A nanobody against TonB: what each change does at the interface

The target is the energy transducer TonB from Nitrospira, shown here as a sequence that may be only one domain of the protein. TonB proteins are best known for passing energy from the inner membrane to transporters in the outer membrane of bacteria. The binder is a nanobody of 116 residues. Every structure and every verdict on binding below is computed, and none has been measured at the bench.

Target sequence: MPSIRESIRLVNRPTPRAREAIVSRILHADYGWLAEMLFAKVEQSKRYPTFAKSRRWQGNVMLQAVIHEDGSISDITIVTPSGHSILDLDAVALLEQASPVQLKYPLGQSHVVVHIPIGYRLE

Starting nanobody: QVQLQESGGGLVQAGGSLRLSCAASGNLSSNNIVGWYRQAPGKEREFVAGITRRSTRYADSVKGRFTISRDNAKNTVYLQMNSLKPEDTAVYYCAAFDPDDGVDYWGQGTQVTVSS

Here is the predicted structure of the unmutated complex.
Amino acid sequence: MPSIRESIRLVNRPTPRAREAIVSRILHADYGWLAEMLFAKVEQSKRYPTFAKSRRWQGNVMLQAVIHEDGSISDITIVTPSGHSILDLDAVALLEQASPVQLKYPLGQSHVVVHIPIGYRLE
Amino acid sequence: QVQLQESGGGLVQAGGSLRLSCAASGNLSSNNIVGWYRQAPGKEREFVAGITRRSTRYADSVKGRFTISRDNAKNTVYLQMNSLKPEDTAVYYCAAFDPDDGVDYWGQGTQVTVSS
Repeated sequence: MPSIRESIRLVNRPTPRAREAIVSRILHADYGWLAEMLFAKVEQSKRYPTFAKSRRWQGNVMLQAVIHEDGSISDITIVTPSGHSILDLDAVALLEQASPVQLKYPLGQSHVVVHIPIGYRLE
Repeated sequence: QVQLQESGGGLVQAGGSLRLSCAASGNLSSNNIVGWYRQAPGKEREFVAGITRRSTRYADSVKGRFTISRDNAKNTVYLQMNSLKPEDTAVYYCAAFDPDDGVDYWGQGTQVTVSS
């Protein structure tokens, strides 16, 4: 049985109606690959700030950022703060350091606005 | 190894201004987060302001009154404190955090006392 990571495959040329559904899905393409790639890059570099760890501060930060076709990241803002400014600032810095990213696929437009959750959990 | 030295603290009347400096002796990466924290007697140390490569952030209690800035050529971070209030009285600490290796560096602190 295919794993969750296997993509939907097209085994045959679709009928005109099925082709319209596939084109519609492509035109409304999910940027999940971009979000996943950014999340992985941030998690690779993420360290728990020692001061926050000693205080056992936890939380989730939701960031918004603009990803450009050249892979640069700009306009990083905090949509939902974690409740602790040091965690929020660390999350912003991590995303700044991820710029530029090597895009796996073209964006299909000059830029994309993404929301990136960053979690700080102990244990 | 990085060592941080704060300066610019002192006694000031309410409504006055002070400028704190945090000088680093060593190379701070441009990726380092540098921040100011404060601790009043009997209270926990709290975040005041922070600066990344491209961003700043402030505690709600100081927004509009305090400004953090960085001079990479002098390897120094500043905290301009305006419209000071007695509740701003605290020891102010500079800290640098490197997100790549998780190491924190802290200064020894500088006293700020705001008289009523």

Residues are counted sequentially along each chain, so the nanobody numbers do not follow an antibody scheme. The site on the target is built mainly from helices. One stretch offers S85, I86, D88, L89, D90, V92, A93, L94, E96 and Q97, a mixture of greasy side chains and acids. Near it lie T50, F51 and R55, the loop residues R47, Y48 and P49, and the strand residue I78. The nanobody meets this surface with its three CDR loops and with a few framework residues. The starting design is the first incumbent, and each variant is compared with the incumbent of its moment.

Problem: T52 is in CDR2 and P99 in CDR3. What happens when both become valine, T52V with P99V?

Solution: The pair is predicted to diminish binding, and the starting design remains the incumbent. There, T52 rests on the target's L89 and hydrogen-bonds to E96, while P99 touches Q97. Neither valine can be placed reliably in the model, so the contacts do not explain the drop.

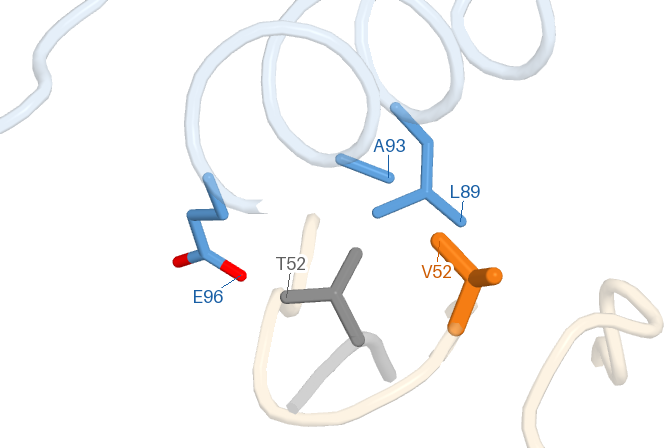
Close-up of the T52V mutation, with the old side chain in gray, the new one in orange and the target's L89, A93 and E96 in blue. Only one of the repeated predictions is pictured each time, with dashes for its possible hydrogen bonds; the discussion ignores those that don't recur across predictions.

Problem: The next variant changes position 52 alone. How does the large aromatic T52W fare?

Solution: Predicted affinity falls sharply, and the incumbent stays. T52's contact with the target's L89 and its hydrogen bond to E96 have no dependable replacement, because the tryptophan's position is uncertain. A likely reason is size: the side chain may simply be too big for this spot.

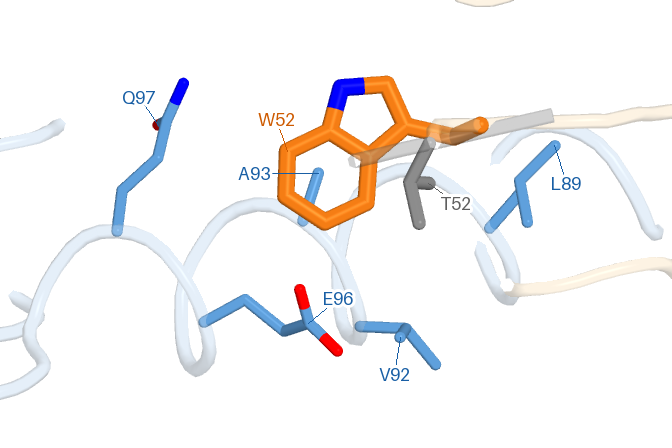
Close-up of the T52W mutation near the target's L89, V92, A93, E96 and Q97.

Problem: R53Y in CDR2 is combined with D104E in CDR3. Does the complex gain or lose?

Solution: This variant is predicted to destabilize the complex, so the incumbent is kept. Y53 still hydrogen-bonds to the backbone of the target's E96, as R53 does, and adds contact with E96 and Q97. E104 keeps its bond to the backbone of F51 but loses D104's hydrogen bonds to T50. Those lost bonds may outweigh the new contacts, though the two mutations are not separated.

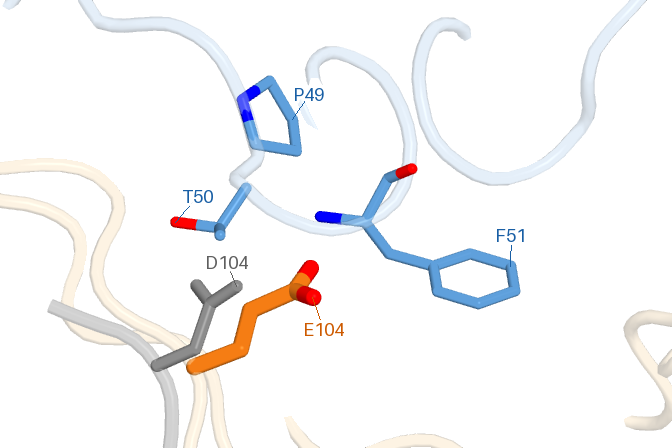
Close-up of the D104E mutation near the target's P49, T50 and F51.

Problem: Two CDR2 positions change together, G50D and R54T. What does the prediction say?

Solution: Predicted affinity decreases by a wide margin, and the incumbent is unchanged. G50 makes only slight contact with the target's L89, while R54 bonds to the backbone of I73 and lies against E96. The model gives neither new residue a trustworthy position. Perhaps a charged aspartate is a poor neighbor for greasy L89, but the pair cannot be split.

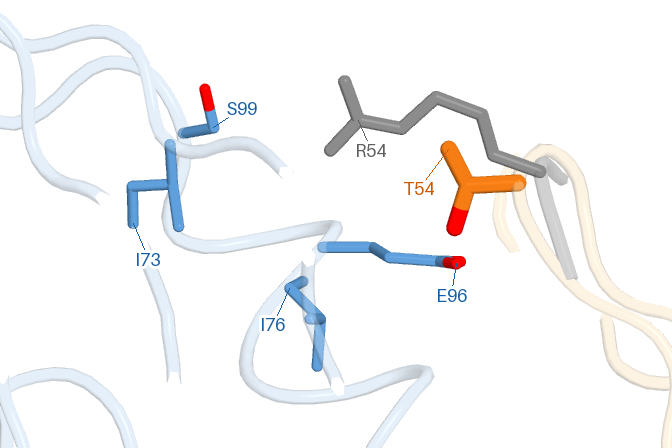
Close-up of the R54T mutation, with the variant laid onto the earlier design's pose, near the target's I73, I76, E96 and S99.

Problem: R57, in CDR2, faces the target's D88. What follows from the single mutation R57T?

Solution: The change is predicted to be harmless, with affinity about level, and the incumbent stays. R57 forms a salt bridge with the target's D88 and also touches I78 and L89; T57 keeps only L89. Elsewhere, F97 gains contact with I86 and D90, while P99 loses Q97. The new contacts may make up for the lost charge pairing.

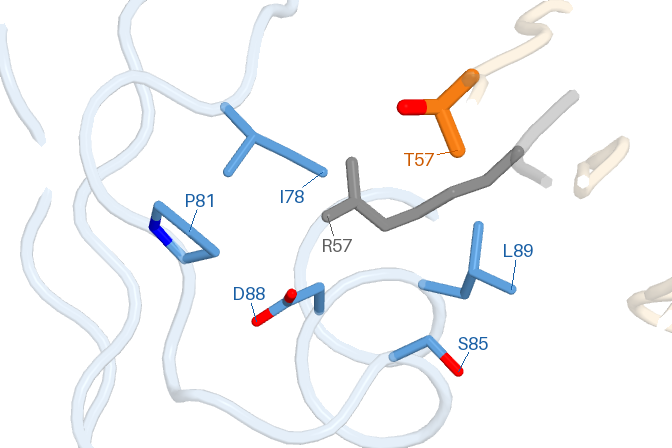
Close-up of the R57T mutation near the target's I78, P81, S85, D88 and L89.

Problem: Now CDR2 carries S55K together with R57H. Is the complex steadier or weaker?

Solution: The pair is predicted to be strongly harmful, and the incumbent holds. S55 had a hydrogen bond to the target's E96, and R57 its salt bridge with D88. Neither K55 nor H57 settles into a position the model trusts, so the contacts leave the size of this loss unexplained.

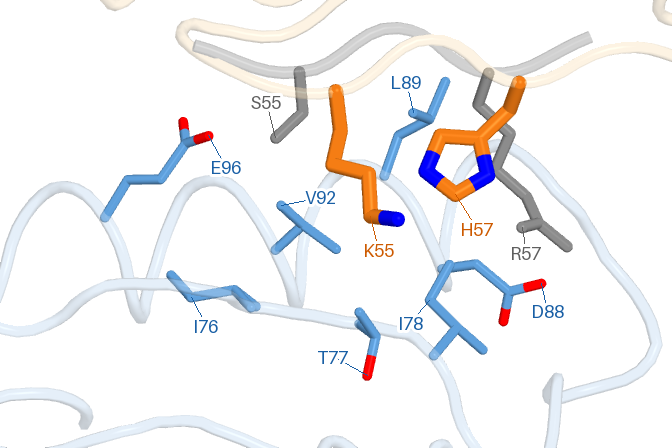
Close-up of the R57H and S55K mutations near the target's I76, T77, I78, D88, L89, V92 and E96.

Problem: Three mutations arrive at once: T52V in CDR2, with D100R and D104M in CDR3. Where does predicted affinity go?

Solution: It falls, and the incumbent remains the starting design. V52 shifts from the target's L89 and E96 to V92 and A93, R100 reaches Q97, and M104 touches F51 and I86. In exchange, D104's hydrogen bonds to T50 and F51 vanish, as do R54's contacts with I73 and E96. The lost polar contacts may cost more than the new ones return.

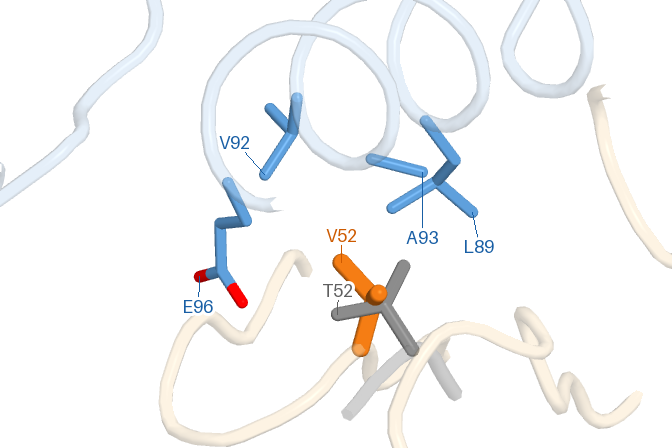
Close-up of the T52V mutation near the target's L89, V92, A93 and E96.

Problem: S55 in CDR2 is changed alone, from a small polar residue to a greasy one. What does S55V do?

Solution: It is predicted to stabilize the complex by a large margin, and S55V becomes the new incumbent. Serine's hydrogen bond to the target's E96 gives way to contact between V55 and V92. T52 now touches V92 too, and P99 reaches A93, while R54 loses I73 and E96. The plain inference is that a nonpolar side chain suits V92 better than serine does.

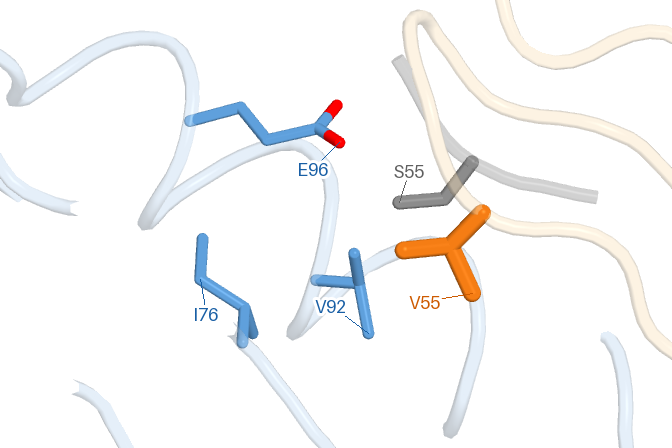
Close-up of the S55V mutation near the target's I76, V92 and E96.

Problem: With V55 in place, two aromatic residues are added, N31Y in CDR1 and G102F in CDR3. Do they help?

Solution: Predicted affinity declines, and the S55V design stays the incumbent. N31 had rested on the target's Q97, but Y31 holds no lasting contact, although neighboring N32 picks up Q97. G102 had bonded through its backbone to T50; F102 leans on R47 instead. Losing the T50 bonds may matter, but either mutation could be responsible.

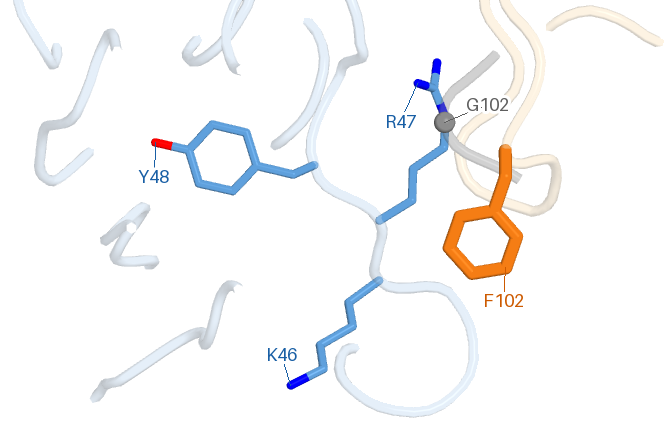
Close-up of the G102F mutation near the target's K46, R47 and Y48.

Problem: R53S in CDR2 is paired with G102L in CDR3. How does this variant compare?

Solution: Binding is predicted to be diminished severely, leaving the incumbent as it was. R53 holds the target's E96 through several hydrogen bonds and direct contact, whereas S53 keeps a single hydrogen bond. L102 touches R47 but gives up G102's backbone bonds to T50, and P99 trades A93 for R47. A short, uncharged serine probably serves acidic E96 less well than arginine.

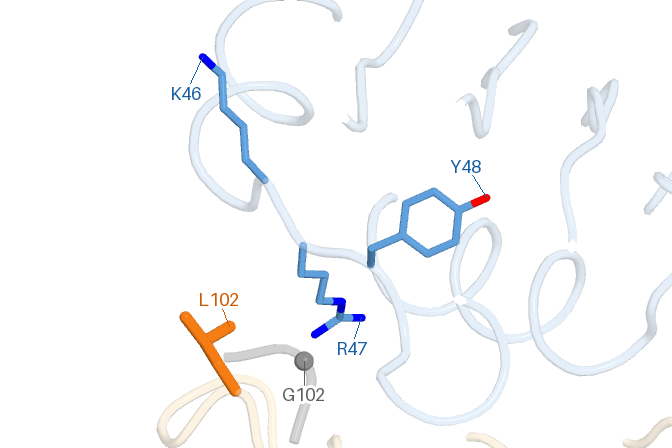
Close-up of the G102L mutation near the target's K46, R47 and Y48.

Problem: One variant combines R54Y in CDR2 with P99K and D101Y in CDR3. Does the set change the outlook?

Solution: Hardly; it is predicted to be harmless, and the incumbent stays. Y54 keeps the backbone hydrogen bond to the target's E96 and adds side-chain contact. K99 gains a salt bridge with D90, a backbone bond to R47 and contact with L94 and Q97, but P99's contact with A93 goes. Y101, like D101, only grazes R47. A lost backbone bond between G102 and T50 may offset the gains.

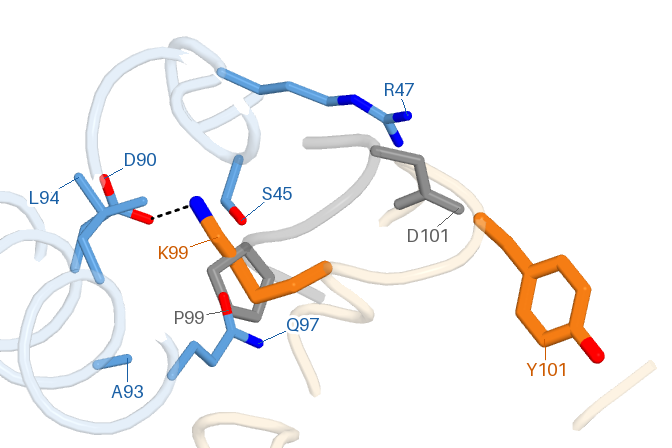
Close-up of the P99K and D101Y mutations near the target's S45, R47, D90, A93, L94 and Q97.

Problem: G50P in CDR2 is joined to D104T in CDR3. What becomes of the complex?

Solution: It is predicted to be heavily destabilized, and the incumbent is retained. G50 only brushes the target's L89, and D104 rests on F51 in this incumbent. Neither P50 nor T104 has a position worth trusting, so the contacts cannot say which mutation does the damage, or how.

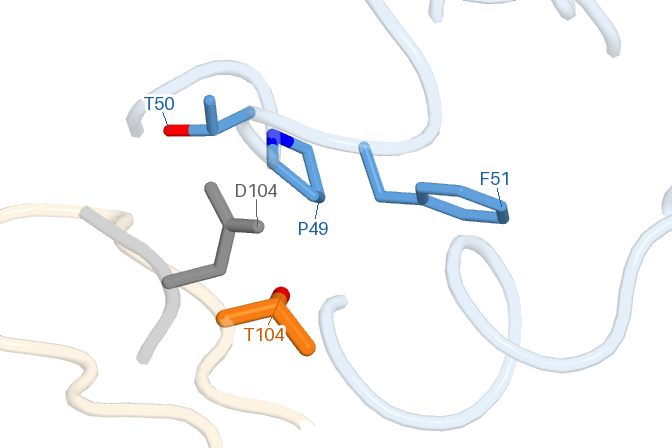
Close-up of the D104T mutation near the target's P49, T50 and F51.

Problem: Next come G50L in CDR2 and F97Y with D100N in CDR3. Which way does affinity move?

Solution: Neither way to speak of: predicted affinity holds level, and the incumbent does not change. L50 gains contact with the target's S85, I86 and L89. Y97 keeps F97's contacts with P49, I86 and D90 and adds a hydrogen bond to D90. N100 bonds to Q97, replacing D100's backbone bond to R47, while framework F47 loses L89. Gains and losses may roughly cancel.

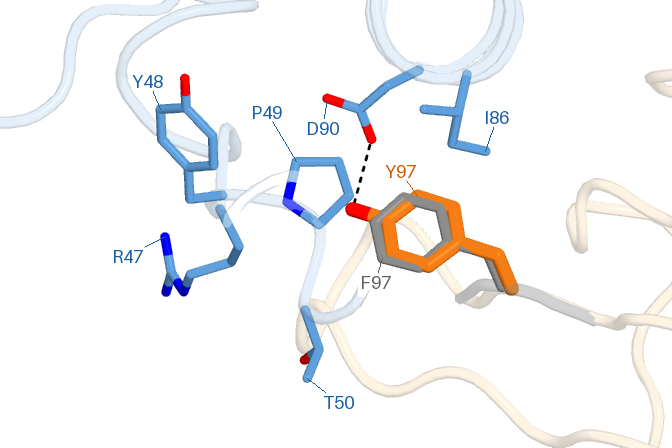
Close-up of the F97Y mutation near the target's R47, Y48, P49, T50, I86 and D90.

Problem: F97Y returns, this time with N32T in CDR1 and without the other two mutations. What is its effect?

Solution: The pair is predicted to boost binding, so N32T and F97Y join S55V in the new incumbent. Position 32 has no lasting contact before or after, and Y97 keeps the target's P49 but loses I86 and D90. Framework E44 and R45 now engage R55, and P99 moves from A93 to L94. The opposite charges of E44 and R55 may help, but the contacts do not show which mutation brings the gain.

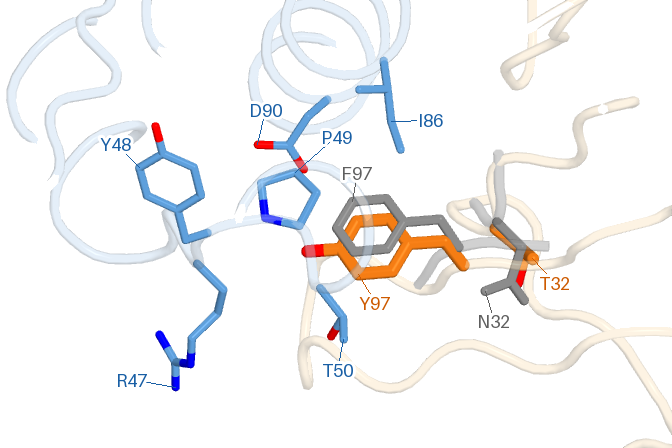
Close-up of the F97Y and N32T mutations near the target's R47, Y48, P49, T50, I86 and D90.

Problem: Position 55 goes back to serine, V55S, alongside R54N in CDR2 and D104E in CDR3. How does it do?

Solution: Predicted affinity drops, and the incumbent stands. S55 barely reaches the target's V92, which V55 had covered, and T52 loses V92 as well. N54 keeps the backbone bond to E96, and E104 stays on T50 while adding a bond to the backbone of F51. Less nonpolar contact with V92 is a reasonable suspect, in line with S55V on its own, though three mutations are mixed here.

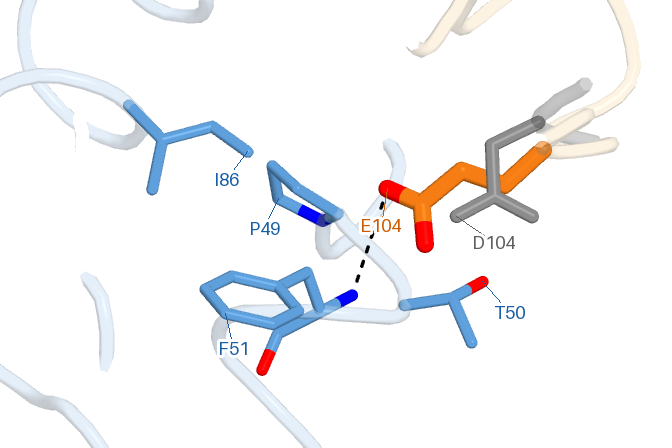
Close-up of the D104E mutation near the target's P49, T50, F51 and I86.

Problem: N31T in CDR1 is combined with R57H in CDR2. Is this an exchange worth making?

Solution: The prediction says no: the variant is expected to bind less well, and the incumbent remains. T31 still touches the target's Q97 but loses N31's hydrogen bond to it. H57 gains a hydrogen bond to S85 and gives up the salt bridge with D88. Contacts from E44 and R45 to R55 disappear too. Weaker charge pairing may contribute, yet R57T lost the same salt bridge without a predicted cost, so the cause stays open.

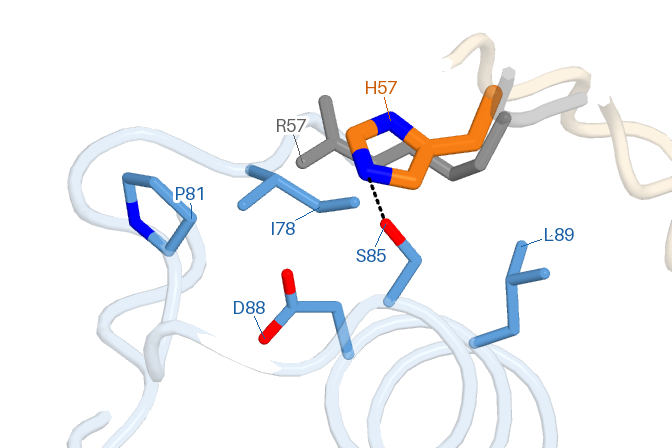
Close-up of the R57H mutation near the target's I78, P81, S85, D88 and L89.

Problem: T52V and P99V come back together, now on the present incumbent and with N31S in CDR1. What is the result this time?

Solution: Predicted affinity rises, and all three mutations enter the new incumbent. S31 touches the target's E96 and Q97. V52 drops T52's hydrogen bond to E96 but keeps L89, V92 and A93. V99 extends P99's contact with L94 to A93 and Q97, and its backbone bonds to R47. Valine's nonpolar side chain plausibly suits A93 and L94, but the same two valines lowered predicted affinity in the starting design, so the surroundings or N31S must matter.

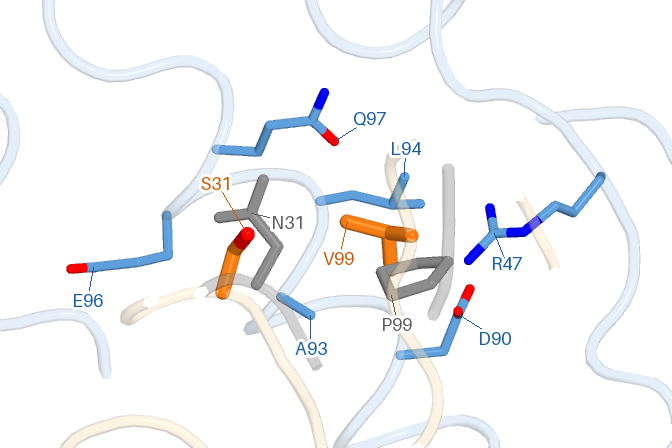
Close-up of the P99V and N31S mutations near the target's R47, D90, A93, L94, E96 and Q97.

Problem: D104M is tried in CDR3 by itself. Does swapping an acid for a greasy side chain shift the balance?

Solution: It is predicted to be harmless, with no real change, and the incumbent is kept. D104's hydrogen bond to the target's T50 is exchanged for contact between M104 and F51, and D100 loses its contact with Q97. Nonpolar contact with F51 may pay for the lost bond.

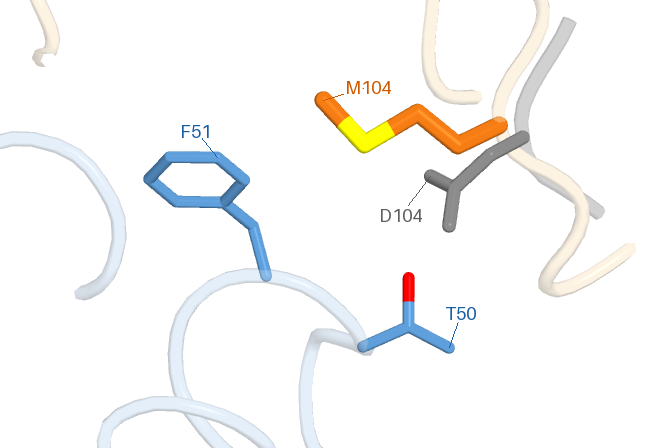
Close-up of the D104M mutation near the target's T50 and F51.

The last incumbent is therefore the best design overall. It carries N31S, N32T, T52V, S55V, F97Y and P99V, and its predicted affinity is far above that of the starting nanobody.

Final nanobody: QVQLQESGGGLVQAGGSLRLSCAASGNLSSSTIVGWYRQAPGKEREFVAGIVRRVTRYADSVKGRFTISRDNAKNTVYLQMNSLKPEDTAVYYCAAYDVDDGVDYWGQGTQVTVSS

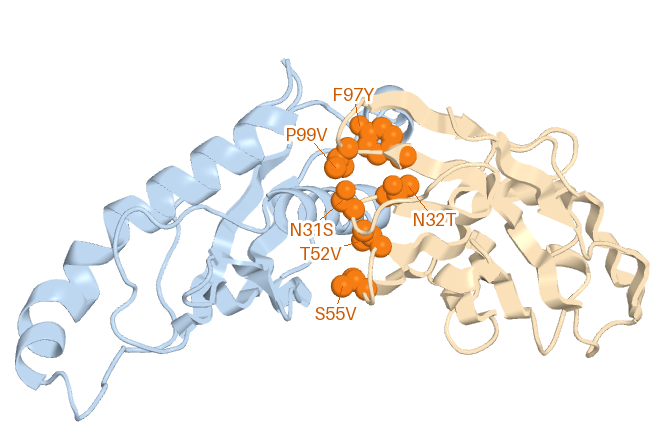
The whole final complex, with the target in pale blue, the binder in pale orange and the side chains that differ from the start shown as orange spheres.

What does this target want from a binder? The predictions favor a compact nonpolar side chain at binder position 55, facing the target's V92. This is the clearest lesson, because S55V was tested alone. Valines at 52 and 99 also fit the greasy strip of L89, V92, A93 and L94, but only in the later background and alongside N31S. Tryptophan at 52 is best avoided.

Around that strip, polar and charged partners look useful. In the final model R53 pairs with the target's E96, and both variants that replaced it scored lower, though never alone. R57 pairs with D88, but that bridge looks helpful rather than essential, since R57T cost nothing. At 31, small serine appears in a successful combination, while tyrosine and threonine appear in poorer ones. Framework residues I33, Y37, E44, R45 and F47 complete the contact without having been tested.

Some positions call for caution. At 50, leucine was tolerated in company, while aspartate and proline each came with a steep loss. Phenylalanine and leucine at 102 both accompanied weaker predictions, so glycine is the safer choice. At 104, aspartate can give way to methionine in the final background, but glutamate twice appeared in weaker combinations. Overall, the predictions favor nonpolar contact at the center, charge pairing at the edges, and retesting a mutation when its surroundings change.